Designing a minibinder against a MafI family immunity protein

The target is a MafI family immunity protein from Actinacidiphila bryophytorum.

Target sequence: MRKMFEFLRRGDRLAARDRVARRLREANELLAPEHGYGAVAVDTYLVHYRLGEAFDCLVEISGDEEPPRFWSLLGDSLADLTAFPALGVPKAGNAEECRRRRHLSEG

Starting binder sequence: DDDDDDDDDDEDYYDEKDPKYNKAVDRLLKLLRKIVLKLIKDKNLSKEIRKKYKEKIKKIILKLIELIKENHGQPYSPEYIERYKKEFKND

Backbone model:
Amino acid sequence: MRKMFEFLRRGDRLAARDRVARRLREANELLAPEHGYGAVAVDTYLVHYRLGEAFDCLVEISGDEEPPRFWSLLGDSLADLTAFPALGVPKAGNAEECRRRRHLSEG
Amino acid sequence: DDDDDDDDDDEDYYDEKDPKYNKAVDRLLKLLRKIVLKLIKDKNLSKEIRKKYKEKIKKIILKLIELIKENHGQPYSPEYIERYKKEFKND
């Protein structure tokens, strides 16, 4: 195992971490304001970089009326979380629900 | 020799030199998720039980904020702090 590969993989992981954190924060802002406790919980996970758990929270909080951009942001985040499991592994059921909702929202 | 344990994966997100802090944060975040989901998803909660859950969420979040301030010096953003204060005004 070479240190150079570890540095390169670490850099890619940190970039993915930052992308996911930004996307999940934006998705959290799309949640309806009456779910303030849910949005605060997601923000708390994001501050601690618990990205898989933040993703799970967003899927579990979501209703039937989330805009297509909400699911697009979650789907893009899921791709990074799948590529870098060290960032946090979403529950399989939530990942599947996210893929289904994204596909339906795109038509 | 290349047996990478899962133990190394989580330390990039915390102060890996303070296991007591990391354990406290983990416990509080797990409890927070359970209570928030119960409050949002369970439409049959009594008014009294809902009030108890809201107070518990408030206490958990305040404790998390204090733990970060005491151990890492990286405060939550001003916007985050204001959202918590607005959402949990009950002193």
């Amino acid at each position: 195992m070479r240190k150079m590969f570890e540095f390169l993989r670490r850099g890619d992981r940190l970039a993915a971490r930052d992308r996911v954190a930004r996307r999940l924060r934006e998705a959290n802002e799309l949640l309806a304001p009456e779910h303030g406790y849910g949005a605060v919980a997601v923000d708390t996970y994001l501050v601690h970089y618990r990205l898989g758990e933040a993703f799970d929270c967003l899927v579990e909080i979501s209703g039937d009326e989330e805009p297509p951009r909400f699911w697009s942001l979650l789907g893009d985040s899921l791709a990074d979380l799948t590529a870098f499991p060290a960032l946090g592994v979403p529950k399989a059921g939530n990942a599947e629900e996210c893929r289904r909702r994204r596909h339906l929202s795109e038509g | 020799d290349d047996d990478d344990d899962d133990d190394d994966d989580d330390e990039d997100y915390y102060d890996e030199k303070d296991p007591k802090y990391n354990k406290a944060v983990d416990r509080l975040l797990k409890l927070l998720r359970k209570i928030v989901l119960k409050l949002i998803k369970d439409k049959n909660l009594s008014k009294e039980i809902r009030k108890k859950y809201k107070e518990k969420i408030k206490k958990i979040i305040l404790k998390l904020i204090e733990l970060i301030k005491e151990n890492h010096g990286q405060p939550y953003s001003p916007e985050y702090i204001e959202r918590y204060k607005k959402e949990f005004k009950n002193d």

All structures and changes in binding described here are computed predictions, unconfirmed by measurement.

1. T​his mutant, V25T+E87A, is predicted to bind more strongly than the starting sequence. In the binder's helix 4, Glu87 lies against target Gly36, Tyr37 and Val40, whereas alanine reaches only Gly36. In helix 2, Thr25 meets target His48 more lightly than valine does, and binder Tyr21 gains a hydrogen bond to that histidine. Removing a charge from a largely nonpolar patch may help, though neither edit is tested alone. The mutant becomes the parent sequence, on which further edits are made.

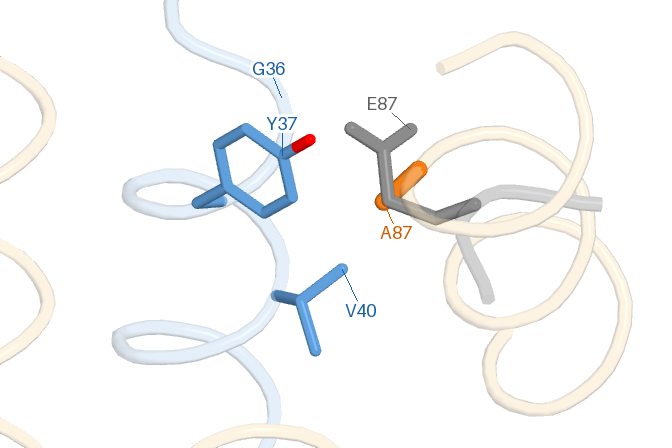
E87A beside target Gly36, Tyr37 and Val40, with the old side chain gray, the new one orange and target residues blue. Only one of the repeated predictions is pictured each time, with dashes for its possible hydrogen bonds; the text counts only contacts that most of the models share.

2. The D8E+D12F+N22V mutant, modelled with the target, seems no different as a binder. In binder helix 1, Phe12 gives up the aspartate's salt bridge to target Arg17, while Glu8 grazes target Arg13. Binder position 22 only brushes target Arg50 either way. Small gains and losses may cancel, and the parent sequence stays.

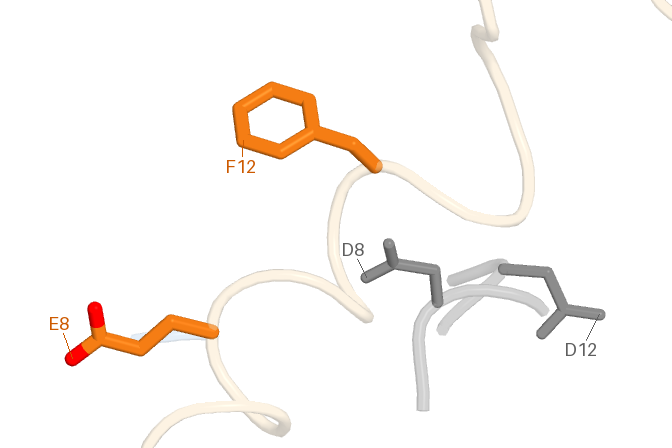
D12F and D8E, with the old binder laid onto the new pose and no target residue close enough to draw.

3. D12Y+V36Y+R83W is expected to weaken the complex greatly. In the parent sequence, Val36 rests against target Tyr37 and Ala41, Arg83 pairs with target Glu29 and Asp43, and Asp12 pairs with target Arg17. The mutant cannot be placed reliably, so crowding by the aromatic rings and the loss of salt bridges are only possible causes. The edits are dropped.

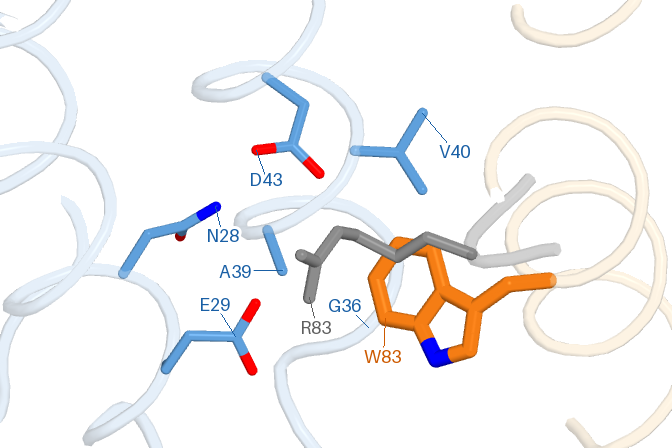
R83W laid onto the earlier pose, with target Asn28, Glu29, Gly36, Ala39, Val40 and Asp43.

4. The D12F+N22V+Y84W change helps predicted binding. Binder Phe12 trades the salt bridge with target Arg17 for contact with Arg13, and binder Val22 has no lasting partner. In helix 4, Trp84 settles against target Val40, which tyrosine scarcely reaches. The larger ring plausibly buries more nonpolar surface, but mutant 2 does not isolate its effect because it also carries D8E. All three edits are kept.

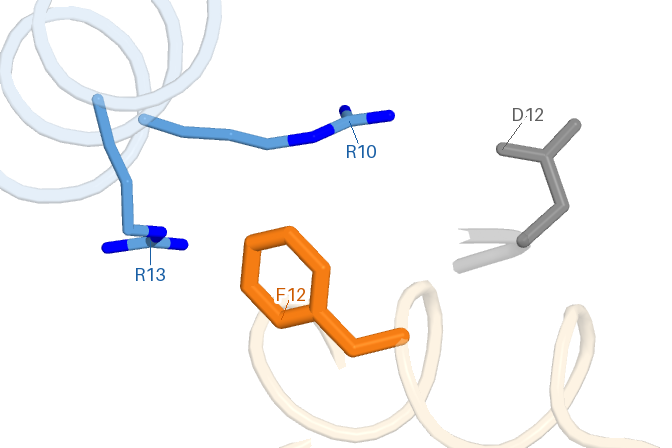
D12F near target Arg10 and Arg13, with the old binder laid onto the new pose.

5. D4K+L29S+Y80S is computed to bind far more strongly than the parent sequence. Binder Leu29, in helix 2, spans target Tyr45, His48 and Arg50, while serine retains only Tyr45. In helix 4, Tyr80 leans on target Asp43 and hydrogen-bonds to Thr44; its replacement bonds to Asp43 instead. Binder Lys4 makes no stable contact. The binder shifts, bringing its Leu32 to target Val40 and its Arg33 to target Cys57, so smaller side chains may permit a closer fit. The edits are carried forward together.

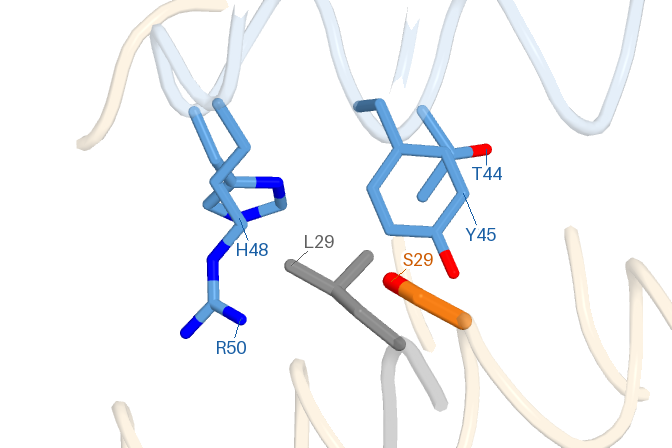
L29S with target Thr44, Tyr45, His48 and Arg50.

6. Modelled in the complex, D7N+D8E+P78A appears a much weaker binder. In binder helix 1, Asn7 removes a negative charge near target Glu6, but Glu8 loses the aspartate's salt bridge to target Arg10 and lies against Phe7 of the target. Binder position 78 has no steady partner, although its proline might help shape the start of helix 4. The parent sequence is retained.

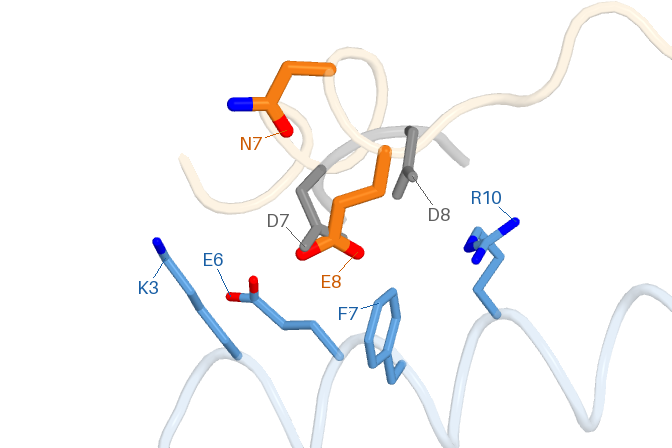
D8E and D7N near target Lys3, Glu6, Phe7 and Arg10, with the old binder laid onto the new pose.

7. D5E+L64M is expected to destabilize the complex severely. Binder position 5 stays out of contact. In helix 3, Leu64 touches target Thr44, and the longer methionine also reaches His48. The binder moves, parting its Leu32 from target Val40 and its Arg33 from target Tyr45. New polar contacts, including one from binder Thr25 to target Arg50, apparently fail to compensate. Neither edit is kept.

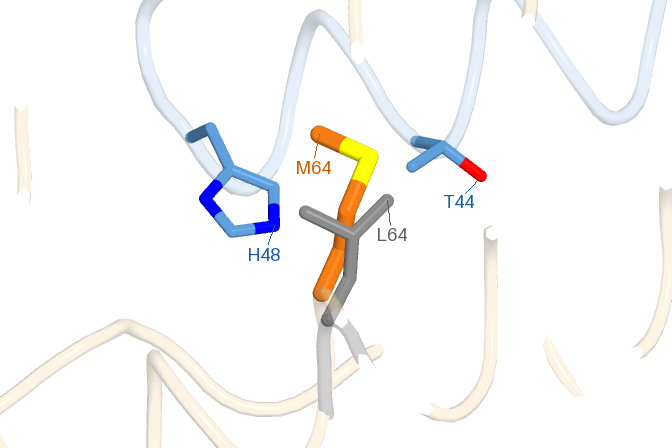
L64M with target Thr44 and His48, the old binder laid onto the new pose.

8. The D5E+D8E change hurts predicted binding and is discarded. Both helix 1 edits preserve charge, and position 5 again has no partner, but the salt bridge from binder Asp8 to target Arg10 disappears. In this parent sequence, the pairing seems to depend on side-chain length as well as charge.

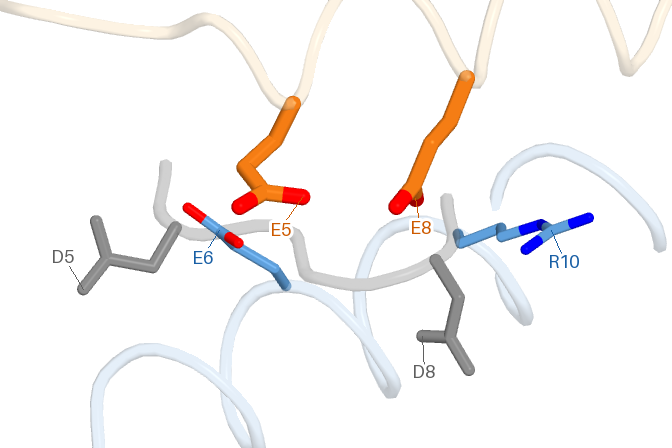
D5E and D8E near target Glu6 and Arg10, with the old binder laid onto the new pose.

9. Against the parent sequence, E11L+A24K+Y76I+R83K is predicted to be stronger. In the loop before helix 4, Ile76 keeps the tyrosine's contact with target Asp43 and Thr44 but loses Val47 and the hydrogen bond to Thr44. Binder Ser29 now bonds to that threonine, and binder Ser77 to target Asp43. Like the arginine it replaces, Lys83 bonds to the target backbone, keeping Leu31 and exchanging Asn28 for Glu29. Binder Leu11 and Lys24 remain unengaged. The rearranged hydrogen bonds may explain the gain, and all four edits are kept.

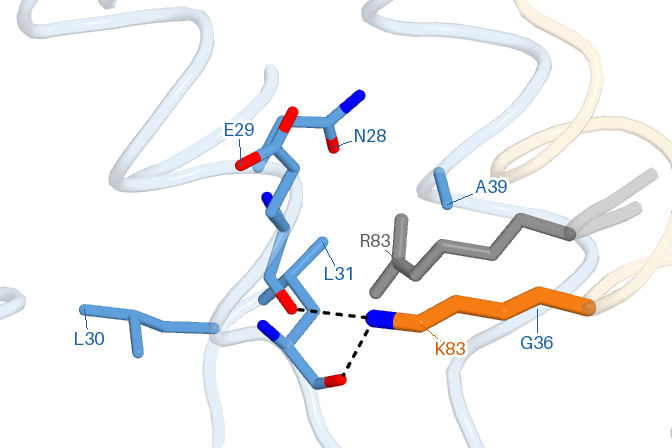
R83K with target Asn28, Glu29, Leu30, Leu31, Gly36 and Ala39.

10. The modelled D26W+K54Y+L64E+A87M mutant looks a far weaker binder. Its Tyr54 lies more fully against target Tyr37, and its Met87 spreads over target Gly36, Tyr37 and Val40. However, binder Trp26 forfeits a salt bridge to target Arg50, and Glu64 puts a charge where leucine meets target Thr44. These costs may outweigh the added packing. The parent sequence stands.

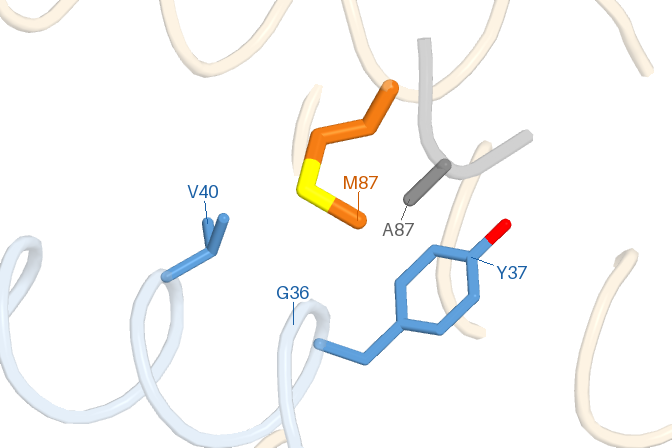
A87M with target Gly36, Tyr37 and Val40, the old binder laid onto the new pose.

11. V22E+R33N+S80Q+K83T is expected to weaken the complex sharply, and no dependable binding arrangement emerges. In the parent sequence, Arg33 lies along target Tyr45 and Cys57 and forms a salt bridge with Glu60, while Lys83 reaches the target backbone. Shorter, neutral residues probably cannot do either job. Binder Gln80 might also crowd target Val40 and Asp43, whereas binder Val22 has little contact to lose. The set is rejected.

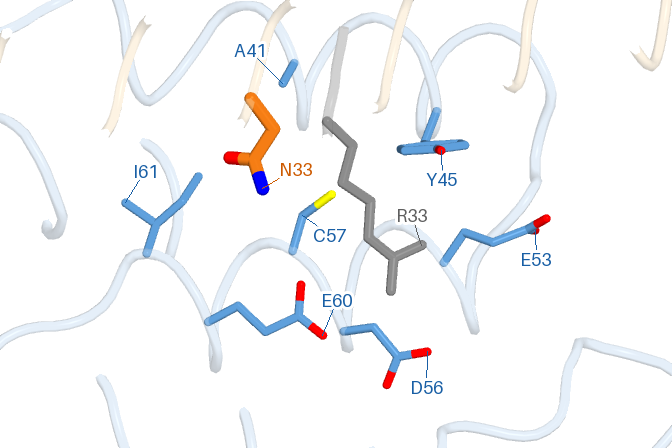
R33N with target Ala41, Tyr45, Glu53, Asp56, Cys57, Glu60 and Ile61.

12. The D1S+D8E+L64M change greatly hurts computed binding. Binder positions 1 and 8 lack stable contacts before and after. Binder Met64 again extends beyond target Thr44 to His48, and the pose slides, breaking binder Ser29's hydrogen bond to target Thr44 and binder Arg33's contact with target Tyr45. The resemblance to mutant 7 casts suspicion on methionine without isolating it. No edit is retained.

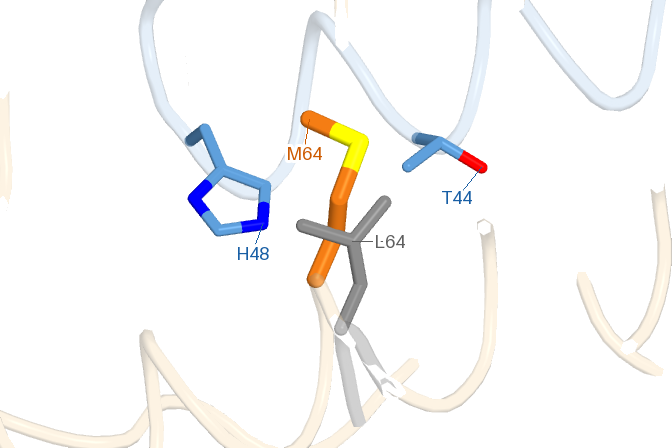
L64M beside target Thr44 and His48, with the old binder laid onto the new pose.

13. F12I+K54R+Q74Y+A87G is predicted to bind more weakly than the parent sequence. Binder Arg54 and Gly87 both lose touch with target Tyr37, and glycine may also loosen helix 4. Little is gained in return: Tyr74 in the binder's loop meets target Val47 as glutamine does, and binder Ile12 merely skims target Arg17. The mutant is set aside.

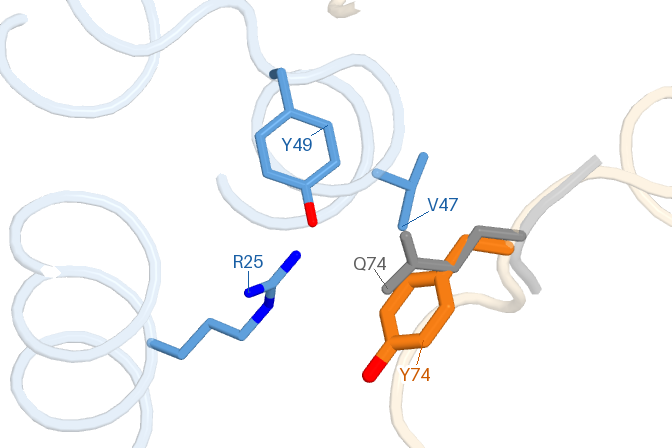
Q74Y with target Arg25, Val47 and Tyr49.

14. The I40F+I81M mutant, as modelled, seems a weaker binder and is dropped. In helix 2, Phe40 presses against target His35, Gly38 and Ile61, which isoleucine only brushes. Binder position 81 stays at the fringe of target Val40. Binder Lys41 loses its hydrogen bond to the backbone of target Ser62, suggesting that added bulk disturbs neighbouring contacts.

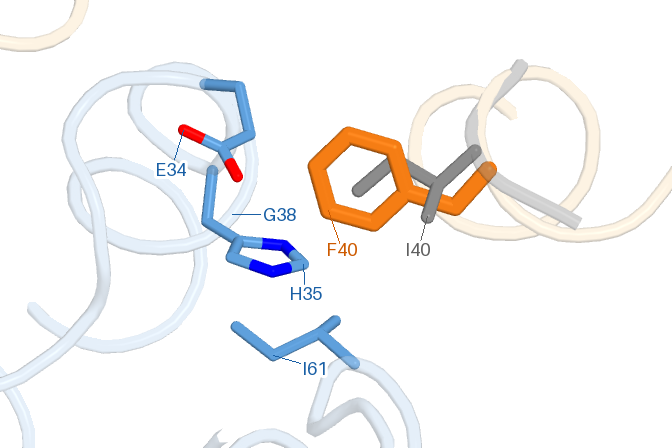
I40F with target Glu34, His35, Gly38 and Ile61.

15. D15M+K69E+N71S is expected to leave the complex much weaker. Binder position 15 lies in a loop and positions 69 and 71 in helix 3, and none engages the target steadily before or after. The contacts do not explain this result. The parent sequence is unchanged.

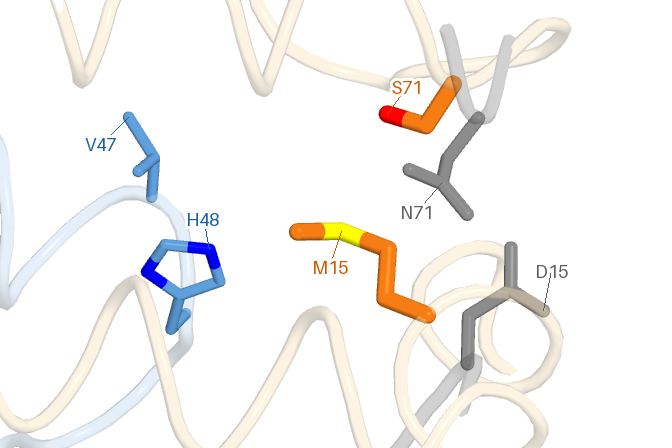
D15M and N71S with target Val47 and His48, the old binder laid onto the new pose.

16. The Y13L+I68A+K83R change badly hurts predicted binding. Binder Arg83 exchanges lysine's bonds to the target backbone for a salt bridge with target Asp43. Binder Leu13 meets target Arg17 in place of a faint contact with Tyr49. In helix 3, Ala68 still touches target His48 but offers less surface, and binder Leu64 moves against that histidine. The shifted binder loses the same Ser29 and Arg33 contacts as mutant 12, a plausible cost. The edits are discarded.

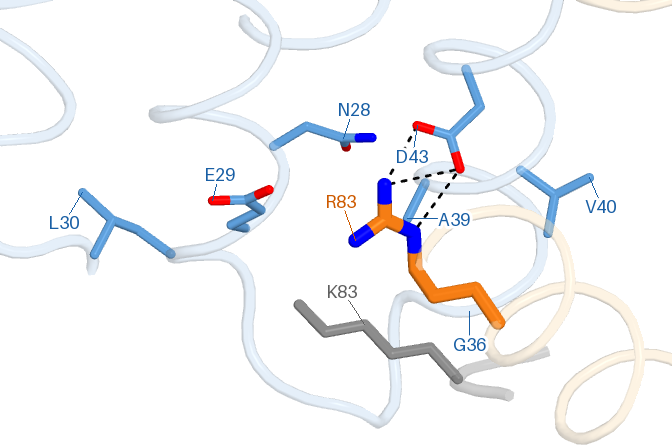
K83R with target Asn28, Glu29, Leu30, Gly36, Ala39, Val40 and Asp43.

17. D10I+S77L is computed to be weaker than the parent sequence. Binder Ser77 hydrogen-bonds to target Asp43 through both backbone and side chain, and leucine keeps neither interaction. Glancing contact from binder Ile10 to target Leu14 and Arg17 seems a poor substitute. Neither edit is adopted.

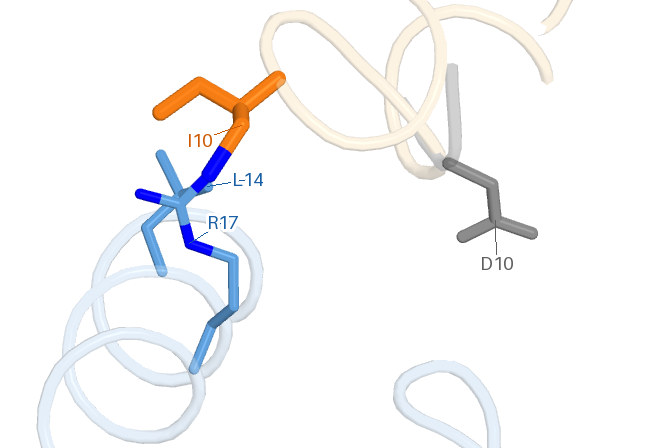
D10I near target Leu14 and Arg17, with the old binder laid onto the new pose.

The best design is mutant 9, carrying D4K+E11L+D12F+N22V+A24K+V25T+L29S+Y76I+Y80S+R83K+Y84W+E87A. It is predicted to bind far more strongly than the starting sequence, with a confidently modelled interface.

Final sequence: DDDKDDDDDDLFYYDEKDPKYVKKTDRLSKLLRKIVLKLIKDKNLSKEIRKKYKEKIKKIILKLIELIKENHGQPISPESIEKWKKAFKND

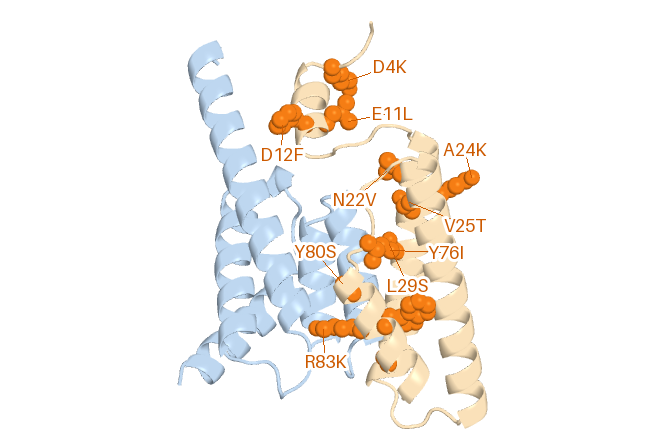
The final complex, with the target pale blue, the binder pale orange and side chains that differ from the start as orange spheres.

The predictions favor a binder that covers the target helix from Tyr37 to His48 with mostly nonpolar side chains. Binder Val36, Leu39, Ile57, Trp84, Ala87 and Phe88 gather around target Tyr37, binder Leu64 and Ile76 meet target Thr44, and binder Tyr21, Thr25 and Ile68 meet target His48. Small serines are favored at binder positions 29 and 80, although they were introduced only together.

Around this core, the favored design supplies polar partners of suitable reach: Asp26 for target Arg50, Arg33 for target Glu60 and Tyr45, Ser77 for target Asp43, and Lys41 and Lys83 for the target backbone.

Because every mutant combines edits, the cautions are inferences. The predictions disfavor removing those polar partners, placing aromatic rings at binder positions 36 or 40, replacing binder Leu64 with methionine or glutamate, and trimming binder Ile68 or Ala87. On this target, added contact seems worth little when it displaces interactions that already fit.